# Side-chain replacements in a nanobody designed against hypoxic response protein 1

Hypoxic response protein 1 is a bacterial protein, and the chain used here may represent one domain of it. The site addressed by the nanobody combines aromatic and aliphatic residues on β-strands, part of a helix, and loops rich in lysine and aspartate.

Target sequence: MDVKEIMTPNPEYLLATSTLSDAAKKMRELDTGFLPIGDRATDKLIGTITDRDIVICGLAAGKDLNTPVENVMHKGVFYCFENDDVRKASKYMRENQIRRLVVLNDDKKLTGVLSLGDIAVNCPEERIKGETLEEISKH

Starting nanobody sequence: QLQLVESGGGLVQAGGSMRLSCAASGTISNYLVGWHRQAPGKQRELVAKIYGESIYYDDSVKGRFTISRDNTKNTVYLQMNSLKVEDTAVYYCAADRFPGLPWDYWGQGTQVTVSS

The predicted pose of the binder on its target:
């Protein structure tokens, strides 16, 4: 089973200079709590941001809505490729204790996001392994 | 400024084997690393790449080439078996820390020549 068969297709990323307000609006528009962040000049993905990051690392830390996402984001991207085996992608998520992978095509361009939710719906055996990892990570 | 240095190229008879090495000047454990090749008169093409447990091979080399990584030596290898004359090319190592186009770092290349 390939990642592209179960992933959430989403070719959009935020620019590093976008604001926390822009991020929140885009999350609402796309009905997602997770967005990749890229650099326009290089077309590289350089980080990620979640709705939790906006609240905890942004607002709770005294930053306003005009703060650039690069000041709040996680630097770096955990990713996989569209044609990767879902079981290998799931193992990578468990080993790194992460809930989402950015998905790239063969040209290294963003095509979507693979989440624990996508795995749980489409791969029952991997869902059981993922639920165990979540229990461990809560400790 | 990550630097990549390829080694291990040379002349080999068809059916033979060769191992290329790509030594990095720093830690590459979180990098996407790819081997590319450019035959005379052709465009450079990706042969194999590795990122974490994700491994890709071009159809022309599947079953014959194996990419691997040794993070303690900051080195990526390309084991080339059952070599064919059409595998003759300059082989380049490339690496990205951040995914996207283009590749961030390139080595100088190493010549592989397969004789019949």
């Amino acid at each position: 089973m390939d990642v592209k068969e179960i992933m959430t297709p989403n070719p959009e990323y935020l620019l590093a200079t976008s604001t926390l307000s822009d991020a929140a609006k885009k999350m609402r528009e796309l009905d997602t709590g997770f967005l990749p962040i890229g650099d326009r000049a290089t077309d590289k993905l350089i980080g990620t941001i979640t709705d939790r990051d906006i609240v905890i690392c942004g607002l709770a830390a005294g930053k306003d809505l005009n703060t650039p996402v690069e000041n709040v984001m996680h630097k770096g991207v955990f990713y996989c490729f569209e044609n990767d085996d879902v079981r290998k992608a799931s193992k990578y998520m468990r080993e790194n204790q992460i809930r989402r992978l950015v998905v790239l095509n063969d040209d290294k361009k963003l095509t979507g996001v693979l989440s624990l939710g996508d795995i749980a719906v489409n791969c029952p055996e991997e869902r059981i392994k993922g639920e165990t990892l979540e229990e461990i990570s809560k400790h | 400024q990550l630097q990549l240095v390829e080694s291990g190229g040379g002349l080999v008879q068809a059916g033979g084997s060769m191992r290329l090495s790509c030594a990095a000047s720093g830690t590459i454990s979180n990098y996407l690393v790819g081997w590319h090749r450019q035959a005379p008169g052709k465009q450079r093409e990706l042969v194999a790449k590795i990122y974490g447990e994700s491994i890709y091979y071009d159809d022309s080399v599947k079953g014959r080439f194996t990419i691997s990584r040794d993070n303690t030596k900051n080195t990526v290898y390309l084991q080339m078996n059952s070599l064919k004359v059409e595998d003759t090319a300059v082989y380049y190592c490339a690496a990205d820390r951040f995914p996207g186009l283009p590749w961030d770092y390139w080595g100088q290349g190493t010549q592989v020549t397969v004789s019949s």

Residues are numbered sequentially along each chain, not by an antibody scheme. All structures and binding effects described here were computed, and none was measured.

In the starting model, the binder's CDR3 lay against target K44, L45 and K108, with binder D96 and D104 forming salt bridges to the lysines. CDR1 and CDR2 between them met the target's aromatic residues Y79, F81 and Y92. Each variant carried one replacement and was compared with the template, meaning the best design up to that point.

## G100→Y

The G100→Y variant's predicted grip on the target was far looser than that of the starting template. In CDR3, G100 had hydrogen-bonded through its backbone to target K44 and K108. With tyrosine there, the binder could not be placed reliably. A close backbone approach probably left little room for a ring, or required a conformation that favors glycine. The template kept G100.

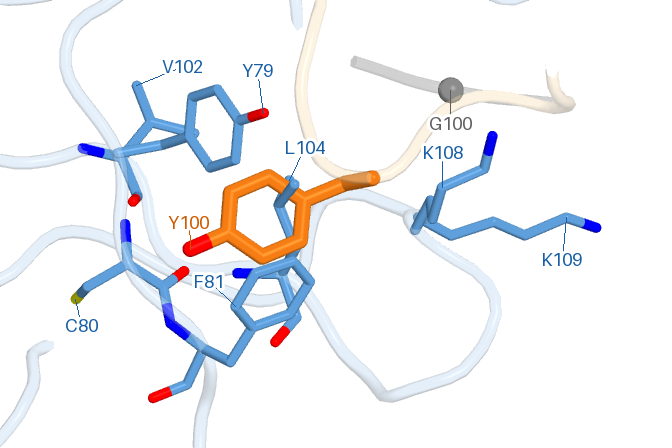
G100→Y overlaid on the earlier pose, with the old residue in gray, the new in orange, and target residues including Y79, F81, L104 and K108 in blue. Throughout, dashed lines are the polar contacts of just the one model drawn; the discussion ignores those that don't recur across predictions.

## G52→L

With G52→L, the binder was predicted to be about on par with the template. This CDR2 glycine had made no lasting contact, whereas leucine rested against target Y92. Binder Y51 shifted its packing from target Y92 to F81, binder K49 and Y56 reached target D106, and binder E53 no longer sat near the like charge of target E95. However, binder G100 lost its hydrogen bond to the backbone of target K108. Gains and losses may have cancelled, and the template was unchanged.

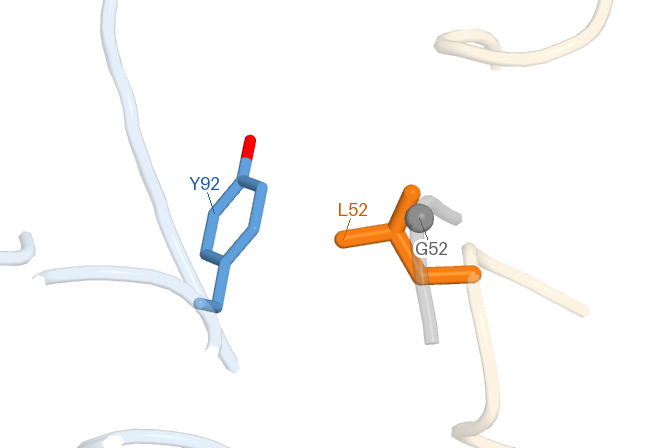
G52→L beside target Y92.

## P99→V

P99→V rendered the binder far less sticky toward the target in the prediction. This CDR3 proline had nestled against target L45, Y79 and L104 while sharing a main-chain hydrogen bond with L45. The valine variant gave no dependable binding geometry. Since valine is also nonpolar and similar in size, proline's restraint on the loop was plausibly what mattered, and it was retained.

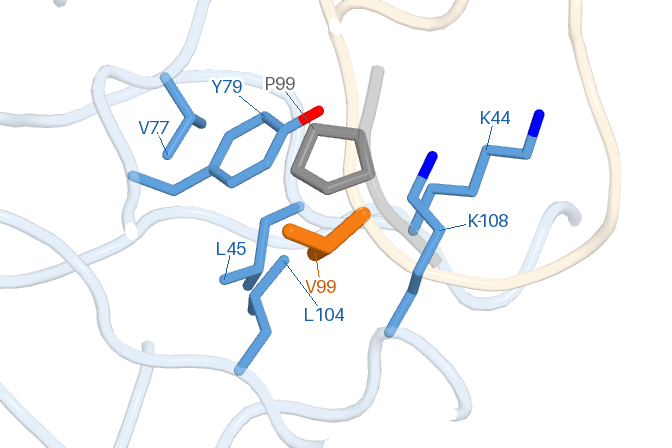
P99→V among target L45, V77, Y79 and L104.

## W103→E

Carrying W103→E, the nanobody was expected to bind far less readily. The CDR3 tryptophan had lain against target K108, and without it the model settled on no convincing arrangement. Glutamate could in principle pair with lysine, but it lacks the broad indole face that can cover a lysine's hydrocarbon chain. W103 stayed.

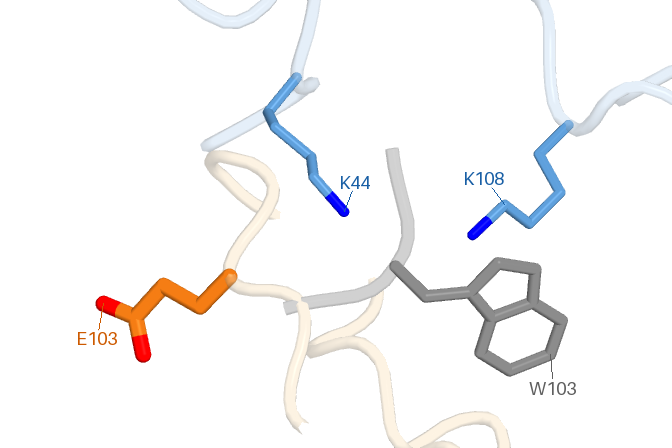
W103→E overlaid on the earlier pose, near target K44 and K108.

## S54→G

The computed effect of S54→G on binding was negative. In CDR2, S54 had hydrogen-bonded to target D84, and the glycine variant's placement was uncertain. Loss of the hydroxyl, perhaps with added loop flexibility, could account for the decline. The serine was kept.

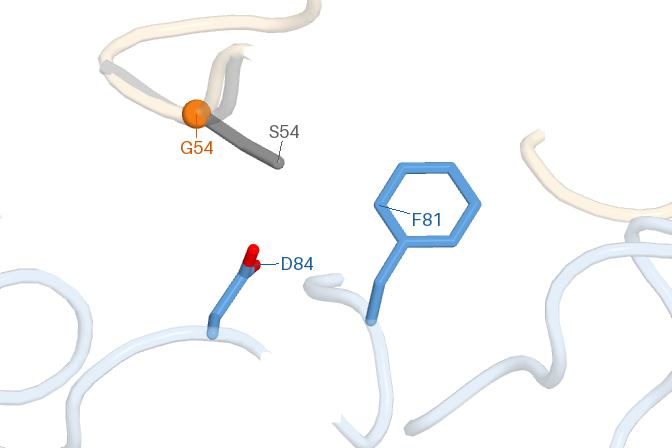
S54→G overlaid on the earlier pose, near target F81 and D84.

## L101→G

The L101→G variant's modelled grip was tighter than the template's. Leucine at this CDR3 position had leaned on target D107. Glycine instead formed backbone hydrogen bonds with the main chain of target D43 and with target K108, while binder P99 gained packing against target V77. Removing the side chain apparently let the loop fit more closely into this polar region. This variant became the template.

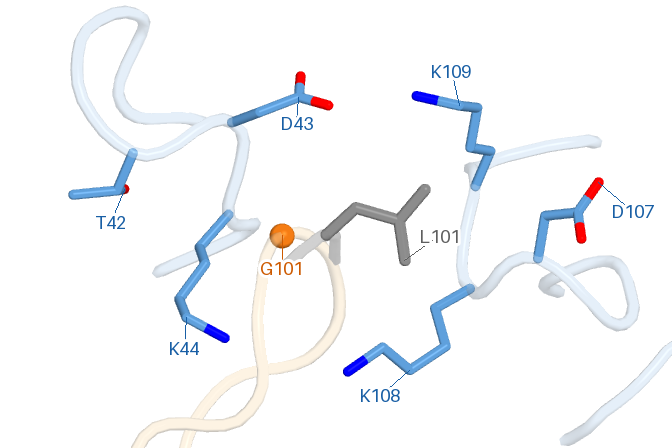
L101→G with target D43, K44, D107 and K108.

## G101→W

With G101→W, the binder was predicted to be looser than the new template. The glycine's hydrogen bonds to target D43 and K108 disappeared, and tryptophan only grazed the surrounding target loops. Binder G100 gained a backbone bond to target K108, but the large ring seemingly found no surface to repay what was lost. G101 remained.

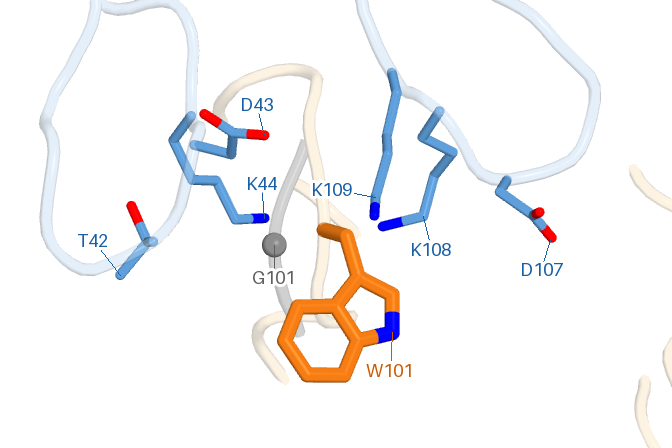
G101→W near target T42 to K44 and D107 to K109.

## L32→I

L32→I made the modelled binder far less sticky. This CDR1 leucine had packed against target F81, and its isomer yielded no trustworthy complex. Isoleucine branches closer to the backbone, which suggests that the position depended on shape as well as hydrophobicity. The replacement was dropped.

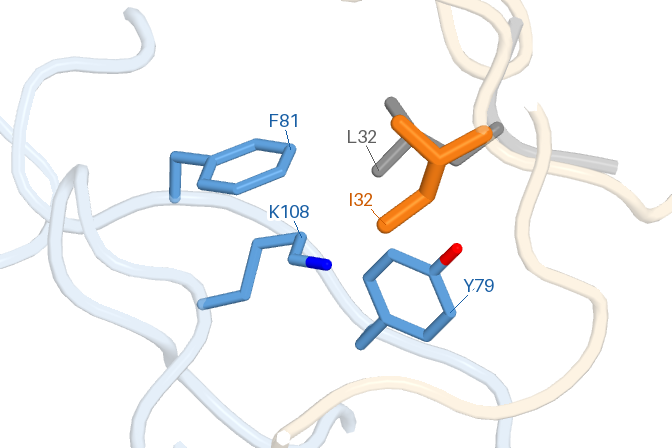
L32→I with target Y79, F81 and K108.

## S54→K

With S54→K, the nanobody was predicted to bind much less readily. Serine had supplied the CDR2 hydrogen bond to target D84, whereas the lysine variant could not be positioned with confidence. Although its charge complements aspartate, lysine was probably too long for the space. Together with the glycine result, this pointed to a need for a short polar side chain, and S54 stayed.

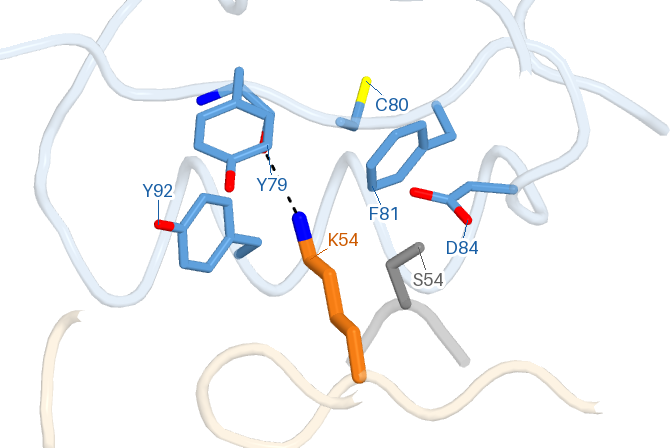
S54→K near target F81, D84 and Y92.

## P102→R

The predicted effect of P102→R was strongly negative. The backbone of this CDR3 proline had accepted a hydrogen bond from target K44, and no reliable pose emerged with arginine. The replacement may have relaxed the loop, brought positive charge too near the target's lysines, or both. It was not carried forward.

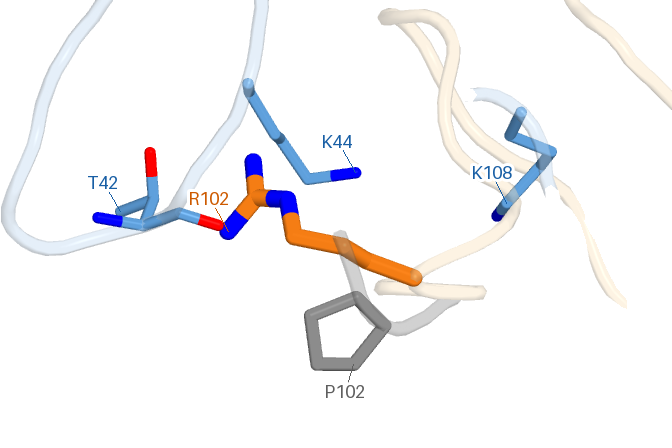
P102→R overlaid on the earlier pose, near target T42, K44 and K108.

## P99→Y

The P99→Y variant's computed grip was far looser than the template's. Proline had sat among target L45, V77, Y79 and L104, with its backbone bonded to L45, while tyrosine left the binding mode unresolved. Neither a small branched residue nor a large aromatic one had substituted for it, consistent with a need for proline's compact, rigid ring. P99 was again retained.

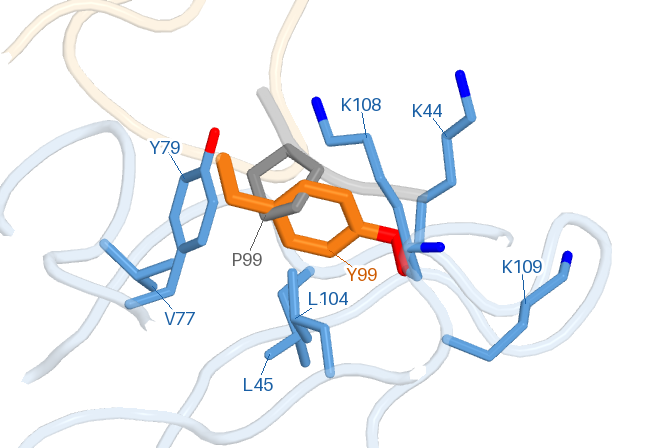
P99→Y among target L45, V77, Y79 and L104.

## G52→L on the template carrying G101

G52→L, now made alongside G101, gave a binder predicted to be tighter than the template. Leucine again supplied packing against target Y92 where glycine had offered no steady contact. Binder Y51 gained packing against target F81, and binder K49 formed a salt bridge with target D106. The same replacement had been neutral with L101 present, so its value appeared to depend on how CDR3 was seated. The template now carried both L52 and G101.

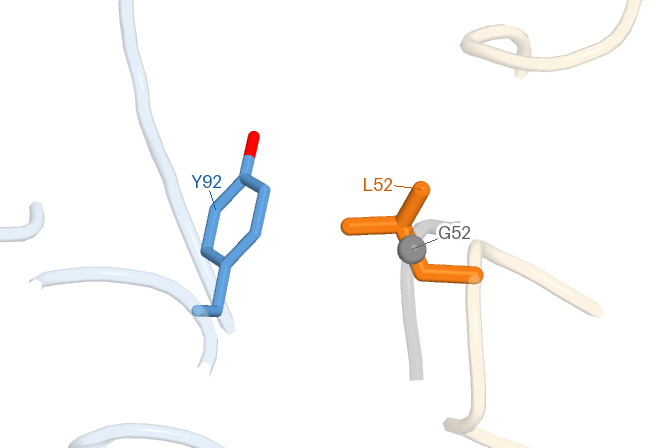
G52→L beside target Y92.

## F98→Y

F98→Y left the binder's predicted stickiness about the same. Both residues made a backbone hydrogen bond from CDR3 to target K44, and tyrosine added packing against target K44 and G76. That packing brought no evident benefit, perhaps because the position contributed mainly through its backbone. The template kept F98.

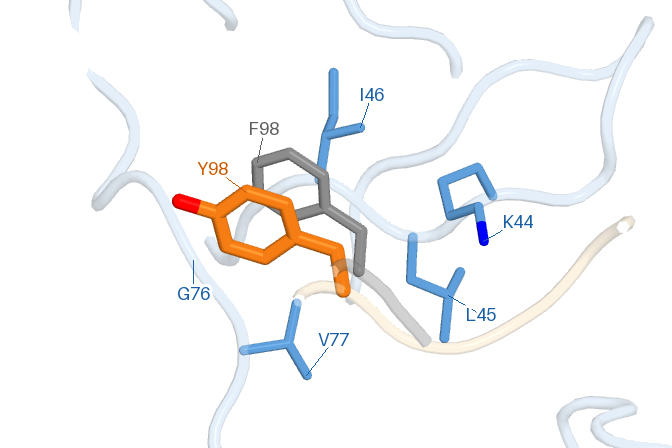
F98→Y with target K44, L45, I46, G76 and V77.

## K49→Y

Bearing K49→Y, the nanobody was expected to bind far less readily. This CDR2 lysine had lain along target F81 while engaging target D106 through a salt bridge and a hydrogen bond to its backbone. Tyrosine preserved only the F81 contact. New packing elsewhere, of binder S54 against target F81 and binder F98 against target I46, did not compensate. The polar links to D106 therefore seemed important, and K49 stayed.

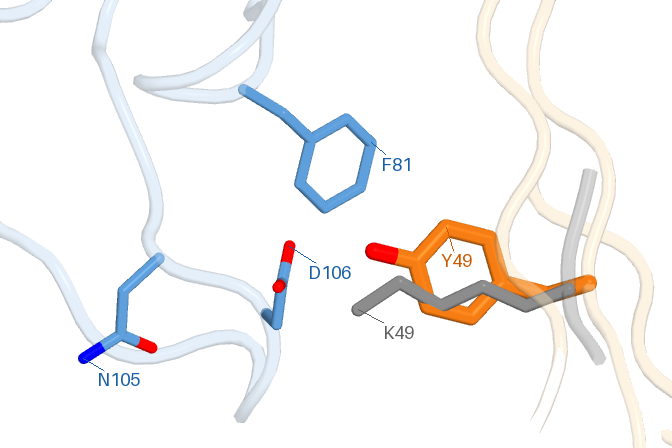
K49→Y with target F81, N105 and D106.

## R97→E

The computed effect of R97→E on binding was positive. Neither residue at this CDR3 position touched the target consistently, so the contacts did not explain the result. One possibility is that a more negative loop suited the target's K44 and K108 at a distance. E97 joined L52 and G101 in the template.

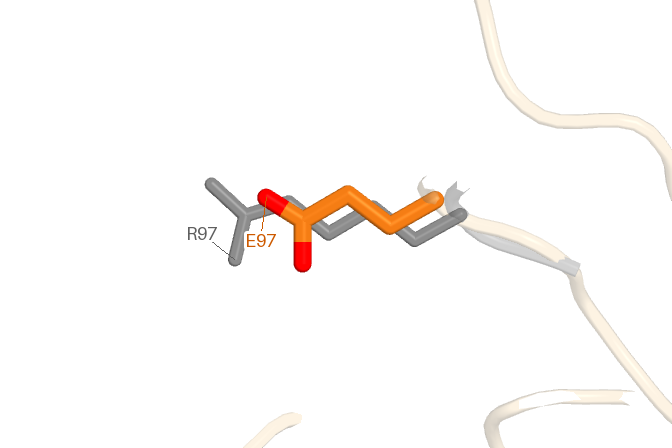
R97→E, with no target residue close enough to be drawn.

## W103→D

The W103→D variant's predicted grip was much looser than the template's. Tryptophan had still been covering target K108, and aspartate, like glutamate before it, produced no well-defined complex. An opposite charge apparently could not replace the aromatic surface, and it may also have been repelled by neighboring binder D104. W103 was kept.

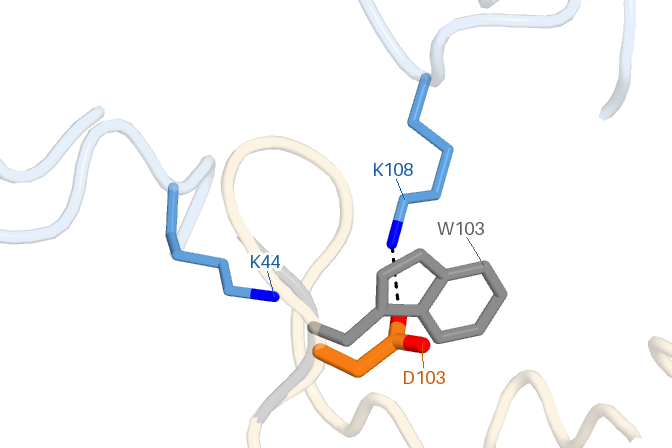
W103→D near target K44 and K108.

## G101→S

With G101→S, the binder was modelled as looser than the template. Serine kept the backbone bond to target K108 and hydrogen-bonded to target D43 and K109, but the main-chain pairing with D43 was gone. Binder G100 switched its bond from target K44 to K108, binder P102 gained packing against K44, and binder K49 lost its salt bridge to target D106. Leucine, tryptophan and serine had all ranked below glycine, suggesting that even a small side chain disturbed the fit. G101 remained.

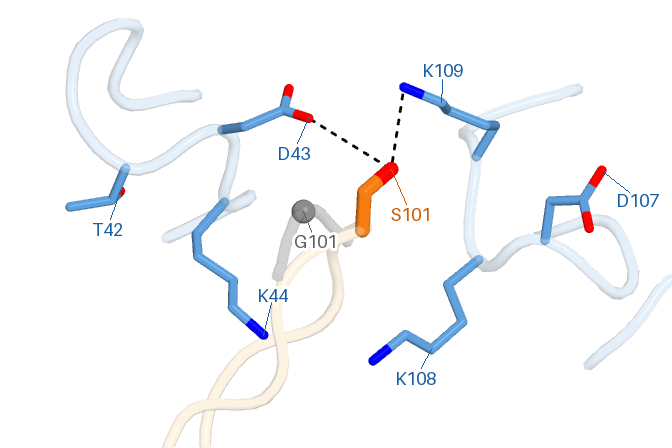
G101→S with target D43, K44, K108 and K109.

## Y56→H

Y56→H rendered the binder about as sticky as the template in the prediction. The CDR2 tyrosine had rested against target D106, and histidine kept that contact while adding a hydrogen bond to it. Such a bond can yield little when it merely replaces bonds to water, which may have been the case here. The template retained Y56.

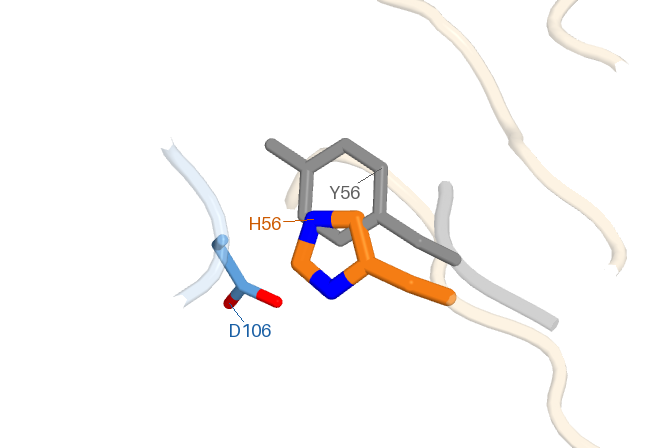
Y56→H beside target D106.

## G52→L/R97→E/L101→G

The best design overall carried G52→L/R97→E/L101→G. Its predicted binding was far better than that of the starting nanobody, and its interface was modelled with confidence.

Final sequence: QLQLVESGGGLVQAGGSMRLSCAASGTISNYLVGWHRQAPGKQRELVAKIYLESIYYDDSVKGRFTISRDNTKNTVYLQMNSLKVEDTAVYYCAADEFPGGPWDYWGQGTQVTVSS

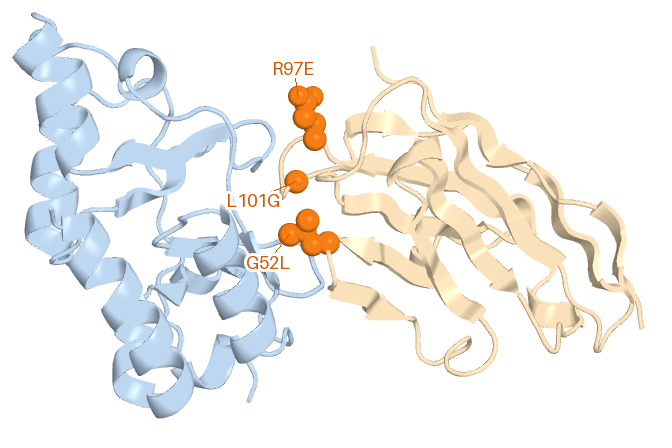
The whole final complex, with the target in pale blue, the binder in pale orange and G52→L/R97→E/L101→G marked by orange spheres.

Against this target, the predictions favored a CDR3 that laid its backbone along target D43, K44, L45 and K108. That meant proline at binder positions 99 and 102 and glycine at 100 and 101, with either phenylalanine or tyrosine at 98. The target's lysines were met by salt bridges from binder D96 and D104, which were never varied, and by the ring of binder W103. Glutamate was preferred to arginine at binder position 97, despite making no steady contact.

Across the rest of the site, the predictions favored leucine at binder position 32 against target F81 and, once G101 was present, leucine at 52 against target Y92. Binder Y51, also unvaried, packed against target Y79 and F81. Lysine suited binder position 49, linking target F81 and D106, and serine suited position 54 opposite target D84, while position 56 accepted tyrosine or histidine. On this computed evidence, the changes to avoid were adding side chains at 100 or 101, replacing either CDR3 proline, trading W103 for an acid, moving the branch point of L32, and removing the polar contacts of K49 or S54.